# Variants of a minibinder against ribosomal protein uL24

The surface covered by the binder lay mainly on β-strands of the large ribosomal subunit protein uL24 from Buchnera aphidicola subsp. Baizongia pistaciae. It combined a patch of isoleucine and leucine side chains with lysines and other polar residues. All structures and binding outcomes described here came from computation, and none was measured in an experiment.

Target sequence: MAAKIKKNDQVIVLIGKDKGKIGIVRKVIAKSKVIVEGVNIVKKHTKPSPSQNKKGGIVEQESSINISNIAILNPTTKKSDRIGFRVKNGKKVRFFKSNNTICN

Starting minibinder, 91 residues: DPNEIPITEEQFERLVAELKRRYPEMGDPVEIEGNVMVDVLPFEDGPLFLFFYRLPDGELRVRVLASSPDVRDKYREEFERIRRAVREILQ

Predicted starting complex, target first:
């Protein structure tokens, strides 16, 4: 199954505590989870590691969210959009369904 | 989120006006999903922009964003300059 959302896509959050936020996809985890910059920030306890010069403590980091909770942002229309696939010059390319422009 | 800056509507209007003087190519505010996006530097390969939005608890926030990591890295100095300017204008 071809992935519609990829690393480095700009997306908008559709539901939940982060609804309305925009961010760049840092990572796609399997087919159902993504990590988005600035979205779903959680606190994580890190263990001390003197051999690695780590003191430990609490850090904030993005945690994964369901891919169904986001939509791709069309940079031309400035609206949430959907992704389609086409073959161009022998290569499968993504396009924005709202205006049929190429999605890199 | 340390990149999320508390702001009021009046402060955002002042921020946009102040940044427009520094960045004459700055675009007009655009509404997206009830929030506001404003391109500060509208580079051809992607803008550096402000994103102004309301949290579920009603608090307002602004972030400086790039359209991609490549744009952020390519225009790193400009990106950080905008972030500094935002903090200075809002203090």
């Amino acid at each position: 199954m071809a992935a519609k959302i990829k690393k480095n896509d700009q997306v908008i959050v559709l539901i939940g505590k982060d609804k309305g936020k925009i961010g760049i996809v840092r990572k796609v985890i399997a087919k159902s989870k993504v990590i988005v910059e600035g979205v779903n920030i959680v606190k994580k306890h890190t263990k001390p590691s003197p051999s690695q010069n780590k003191k430990g403590g609490i850090v904030e980091q993005e945690s994964s969210i369901n891919i169904s909770n986001i939509a791709i942002l069309n940079p031309t229309t400035k609206k949430s959009d959907r992704i389609g696939f086409r073959v161009k010059n022998g290569k499968k390319v993504r396009f924005f369904k709202s205006n049929n422009t190429i999605c890199n | 989120d340390p990149n999320e800056i508390p702001i009021t509507e009046e402060q955002f209007e002042r921020l946009v006006a102040e940044l427009k003087r520094r960045y004459p190519e700055m675009g007009d505010p655009v509404e997206i999903e009830g929030n506001v996006m404003v391109d500060v530097l509208p580079f051809e390969d992607g803008p550096l922009f402000l994103f102004f939005y309301r949290l579920p608890d009603g608090e307002l926030r602004v972030r400086v964003l790039a359209s991609s990591p490549d744009v952020r890295d390519k225009y790193r100095e400009e990106f950080e300059r905008i972030r500094r300017a935002v903090r200075e204008i809002l203090q």

In the starting model, binder residues I32, F51 and L65 lay against target I22, with I32 also reaching I12, L73 and K78. Binder N35 formed a hydrogen bond to the backbone of target G20, and binder E4, D39 and R72 formed salt bridges with target K21, K78 and E37, respectively. Each step introduced one mutation into the binder and was compared with the parent sequence, the best design up to that point.

## The N-terminus, the sheet and adjoining loops

In step 1, D1S scored about level with the parent sequence and was not kept. The N-terminal aspartate had only grazed target G38, I41 and E60, and serine made no stable contact. Elsewhere, binder F49 gained a contact with target I22 as I32 lost one, and hydrogen bonds appeared from binder R63 to the backbone of target E37 and from the backbone of binder A66 to target Q10. These shifts brought no net predicted benefit.

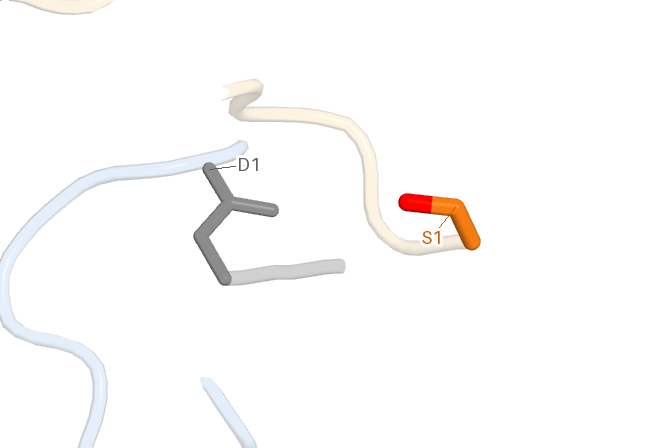
D1S, with the old binder laid onto the new pose, the old side chain gray and the new one orange; target residues, blue in close-ups, are too distant to be drawn here. Each close-up shows one of several predicted models, with close polar atoms joined by dashes; the description keeps to bonds found in a majority of the models.

R63H, in step 2, was predicted to impair binding. In strand 4, arginine had made only marginal contact with target I22, E37 and G38, and the histidine variant could not be placed with confidence. A long, positively charged side chain may suit the neighborhood of the acidic E37 better than a shorter, mostly neutral ring.

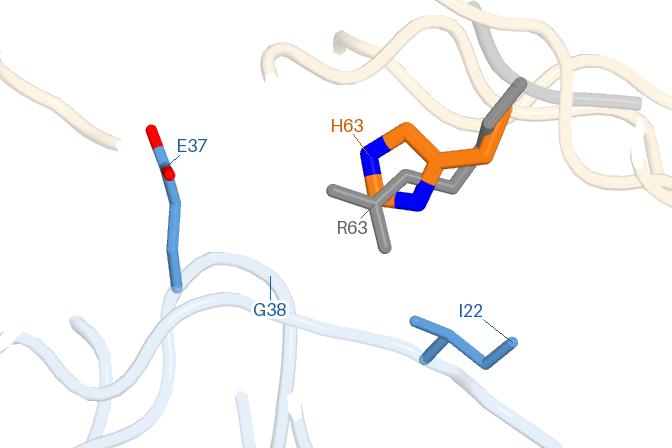
R63H beside target I22, E37 and G38.

The modelled interaction became weaker with S68I in step 3. This loop serine had sat at the edge of contact with target I24. Although isoleucine could in principle pack against that residue, the variant gave no reliable pose. The loop may accommodate a bulky, β-branched side chain poorly.

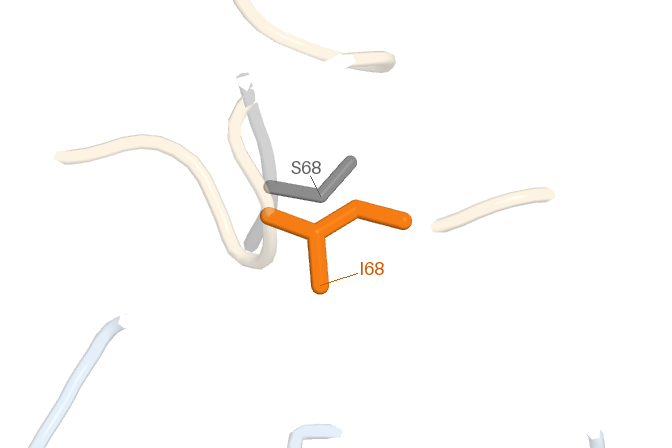
S68I, with the old binder superimposed on the new pose and no target residue near enough to draw.

In step 4, F51L scored below the parent sequence. From strand 3, the phenylalanine had covered target G20, K21 and I22, whereas the placement of the leucine variant was uncertain. Because leucine is also hydrophobic, the result suggested that the size or flat face of the ring mattered here.

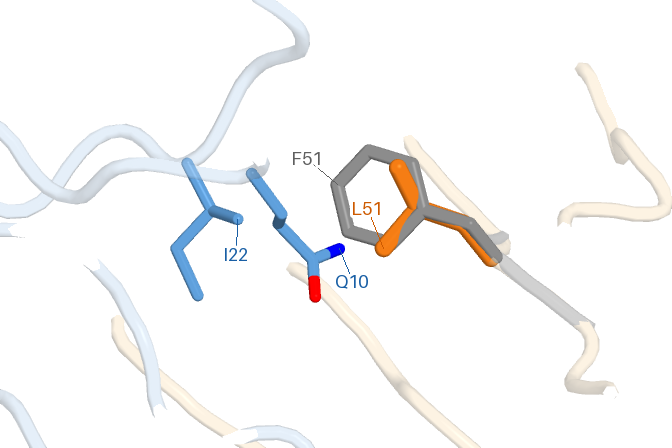
F51L with target Q10 and I22, the old binder overlaid on the new pose.

E4D was computed to be unfavorable in step 5. The loop glutamate had formed a salt bridge with target K21, and no dependable pose emerged with aspartate. The mutation preserved the negative charge but removed one methylene group, so reduced reach toward the lysine was a plausible cause.

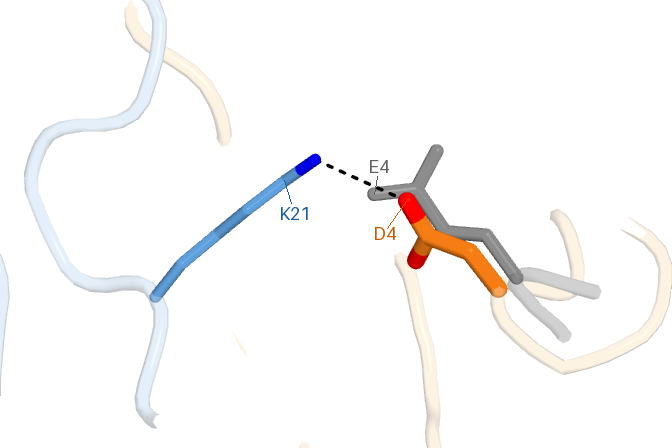
E4D next to target K21.

Step 6, P56R, left predicted binding about the same. The loop proline had only brushed target G16 and K17. The arginine variant lacked a trustworthy pose, so its contacts could not explain the result. The starting design remained the parent sequence.

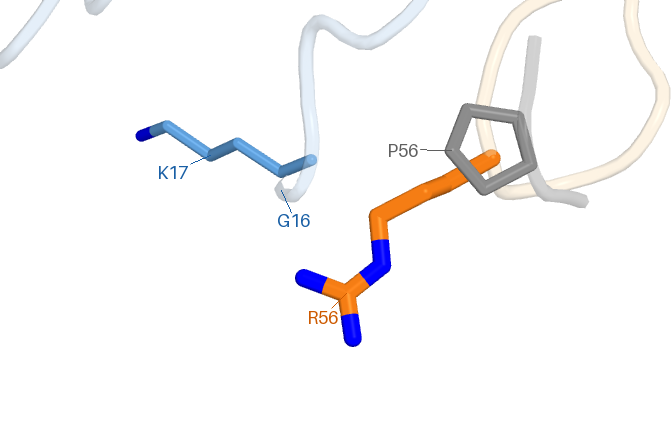
P56R near target G16 and K17.

## Around target Q10 and N8, and a loop outside the interface

In step 7, P47Y scored slightly above the parent sequence and was carried forward. Proline in strand 3 had scarcely reached target K78, whereas tyrosine formed a hydrogen bond with target Q10 and rested against P75. Binder M37 also gained a contact with target L73, as did binder F49 with target I22. Tyrosine probably suited this site because it offers both a ring to lie against proline and a hydroxyl able to pair with a glutamine amide.

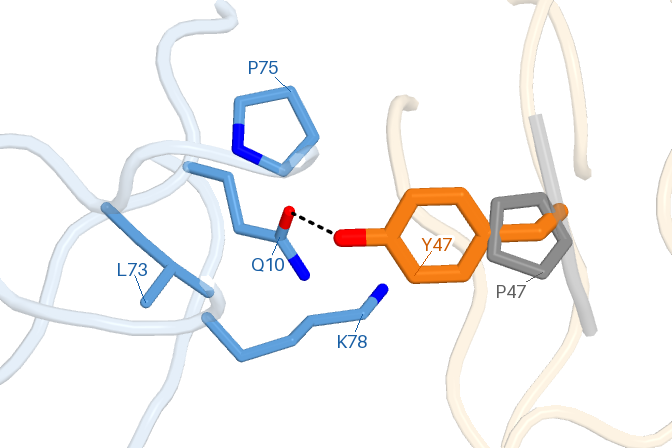
P47Y among target Q10, L73, P75 and K78.

D57S, in step 8, was computed to be neutral and was not retained. Neither residue at this loop position made a lasting contact with the target. The model lost the packing of binder I32, Y47 and F49 against target K78, P75 and I22, respectively, which showed that individual contacts could come and go without a clear change in the prediction.

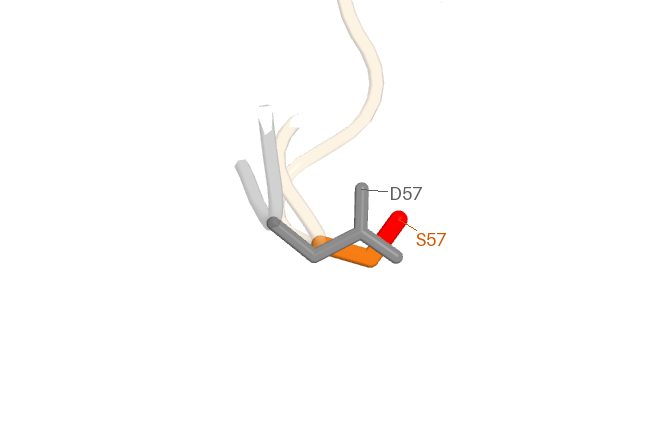
D57S, with no target residue close enough to be shown.

In step 9, P69F was predicted to improve binding by a large margin. Proline in helix 2 had lain against target N8 and I24. Phenylalanine kept the I24 contact and extended to target R26 and E37, while its backbone formed a hydrogen bond with N8. The neighboring binder residue D70 also gained a hydrogen bond to N8.

The ring probably helped by covering the isoleucine together with the nonpolar stems of the arginine and glutamate. Replacing proline also frees a backbone NH and relaxes local geometry, which may have aided the hydrogen bonding, although this step could not separate the two effects. P47Y/P69F became the parent sequence.

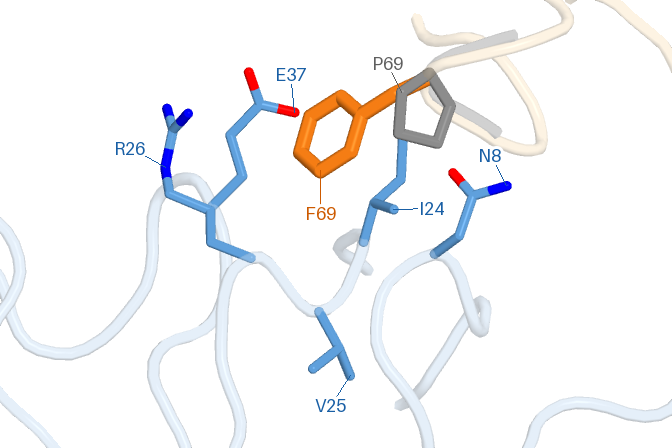
P69F with target N8, I24, V25, R26 and E37.

## The sheet over target G20, I22 and L73

F51N weakened the modelled interaction in step 10. Phenylalanine had contacted target K21 and I22; asparagine kept the I22 contact and formed hydrogen bonds to the backbone of G20 and I22. Binder N35 lost its own bond to target G20, and binder V30 lost contact with target K78. New contacts from binder D1 to target I41 and E60, and a salt bridge from binder E4 to target K21, did not compensate. As with leucine, the loss of the broad aromatic surface was a likely cost.

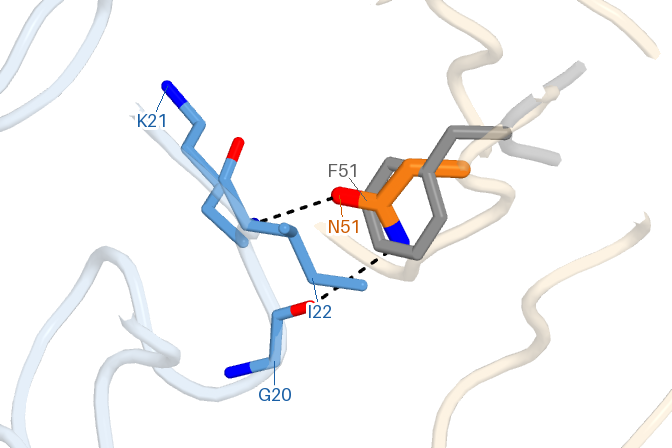
F51N against target G20, K21 and I22.

In step 11, N35S scored below the parent sequence. Both residues at this strand 2 position formed a hydrogen bond to the backbone of target G20. Binder F49 lost its contact with target I22, while binder I32 gained one with target K79. The shorter serine may have maintained the bond only at some cost to the packing of the sheet.

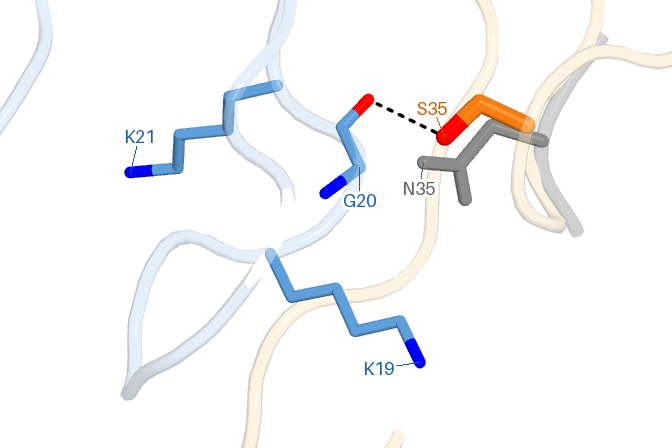
N35S alongside target K19, G20 and K21.

M37S made little difference to predicted binding in step 12 and was not adopted. Methionine in strand 2 had lain against target L73 and K78, while serine had no persistent partner. Contacts of binder I32 with target I12 and of binder F49 with target I22 also disappeared. Despite its place in the interface, the methionine appeared to contribute little.

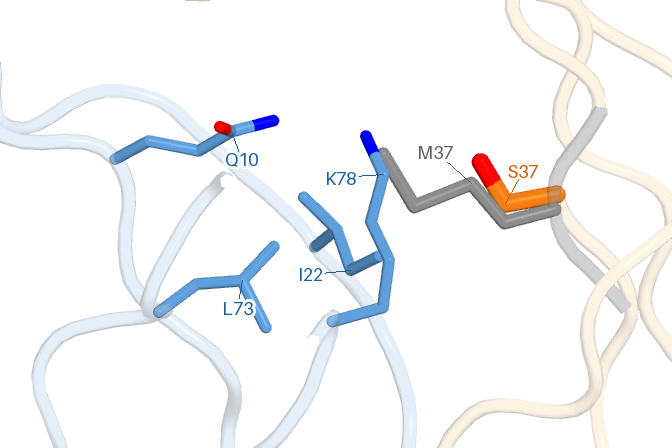
M37S with target Q10, I22, L73 and K78.

## The N-terminus, the G20 site and helix 2

In step 13, D1S was computed to be slightly favorable, and D1S/P47Y/P69F became the parent sequence. Neither aspartate nor serine held a steady contact with the target, so the contacts did not explain the gain. The same mutation had been neutral in step 1, which argued against a general preference for serine here.

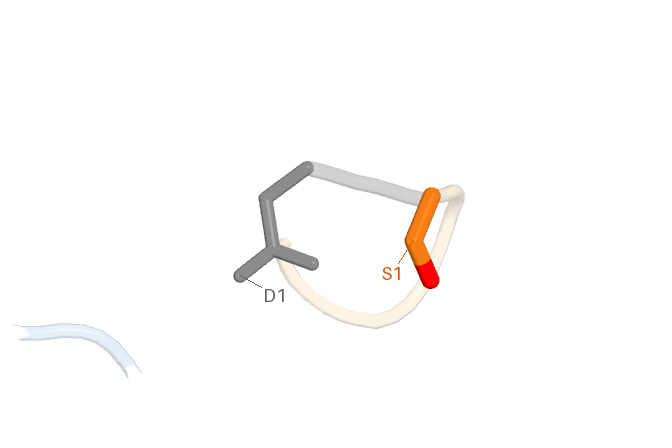
D1S, with the old binder laid onto the new pose and no target residue within drawing distance.

N35S, applied to this parent sequence in step 14, was predicted to impair binding. Serine again preserved the hydrogen bond to the backbone of target G20. This time binder I32 lost target I22 and L73, binder F49 lost target Q10, and binder M37 gained target I22. Both serine variants thus gave up some nearby packing, consistent with asparagine providing a more suitable spacing from the target backbone.

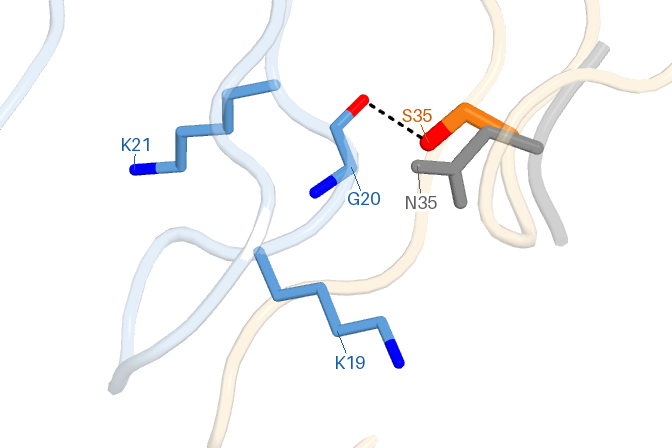
N35S facing target K19, G20 and K21.

In step 15, F51N scored far below the parent sequence. Asparagine again kept contact with target I22, gave up K21 and bonded to the backbone of G20 and I22, while binder N35 lost its bond to G20. Binder I32 exchanged target I22 for K78, and binder E33 gained a contact with target L14 and a hydrogen bond to S80. The repeated pattern suggested that new hydrogen bonds could not replace the ring, and that N51 might also compete with N35 for the same stretch of backbone.

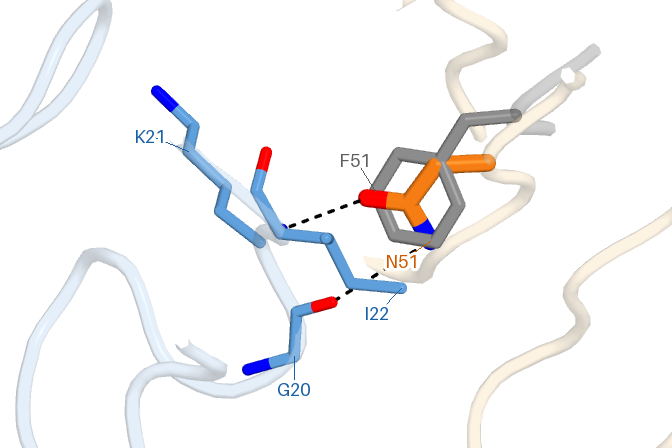
F51N beside target G20, K21 and I22.

With D70N in step 16, the modelled interaction was essentially unchanged, and the parent sequence was retained. Aspartate in helix 2 had formed a hydrogen bond with target N8, which asparagine touched only lightly. Neither that bond nor the negative charge seemed essential, implying that the gain in step 9 arose mostly at position 69 itself.

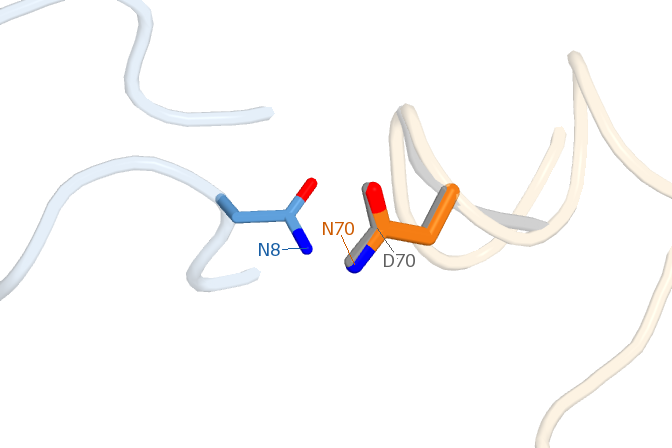
D70N next to target N8.

## The interface as a whole

The best design overall was D1S/P47Y/P69F, which scored far above the starting design and had a confidently predicted interface.

Final sequence: SPNEIPITEEQFERLVAELKRRYPEMGDPVEIEGNVMVDVLPFEDGYLFLFFYRLPDGELRVRVLASSFDVRDKYREEFERIRRAVREILQ

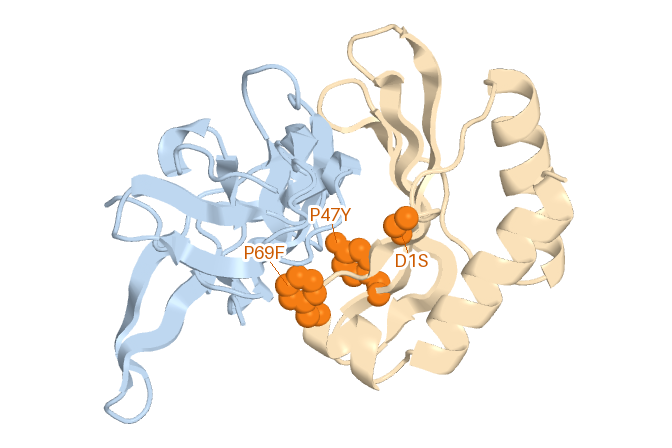
The whole final complex, with the target pale blue, the binder pale orange and the side chains that differ from the start shown as orange spheres.

The predictions favored a binder that laid aromatic side chains across the target's strands. Phenylalanine at binder position 69, over target I24, R26 and E37, gave the largest gain, and tyrosine at 47, meeting target Q10 and P75, gave a slight one. Phenylalanine was preferred at 51, over target K21 and I22, as was asparagine at 35, bonded to the backbone of target G20. Hydrophobic packing by binder I32 and F49 and salt bridges from D39 and R72 to target K78 and E37 accompanied these contacts, although those positions were not varied.

The predictions disfavored leucine or asparagine at binder position 51 and serine at 35. They also disfavored aspartate at 4, histidine at 63 and isoleucine at 68, for less certain structural reasons, while positions 1, 37, 56, 57 and 70 tolerated the substitutions tried. Overall, they favored preserving broad aromatic coverage and the reach of polar side chains over trading a packed ring for additional hydrogen bonds.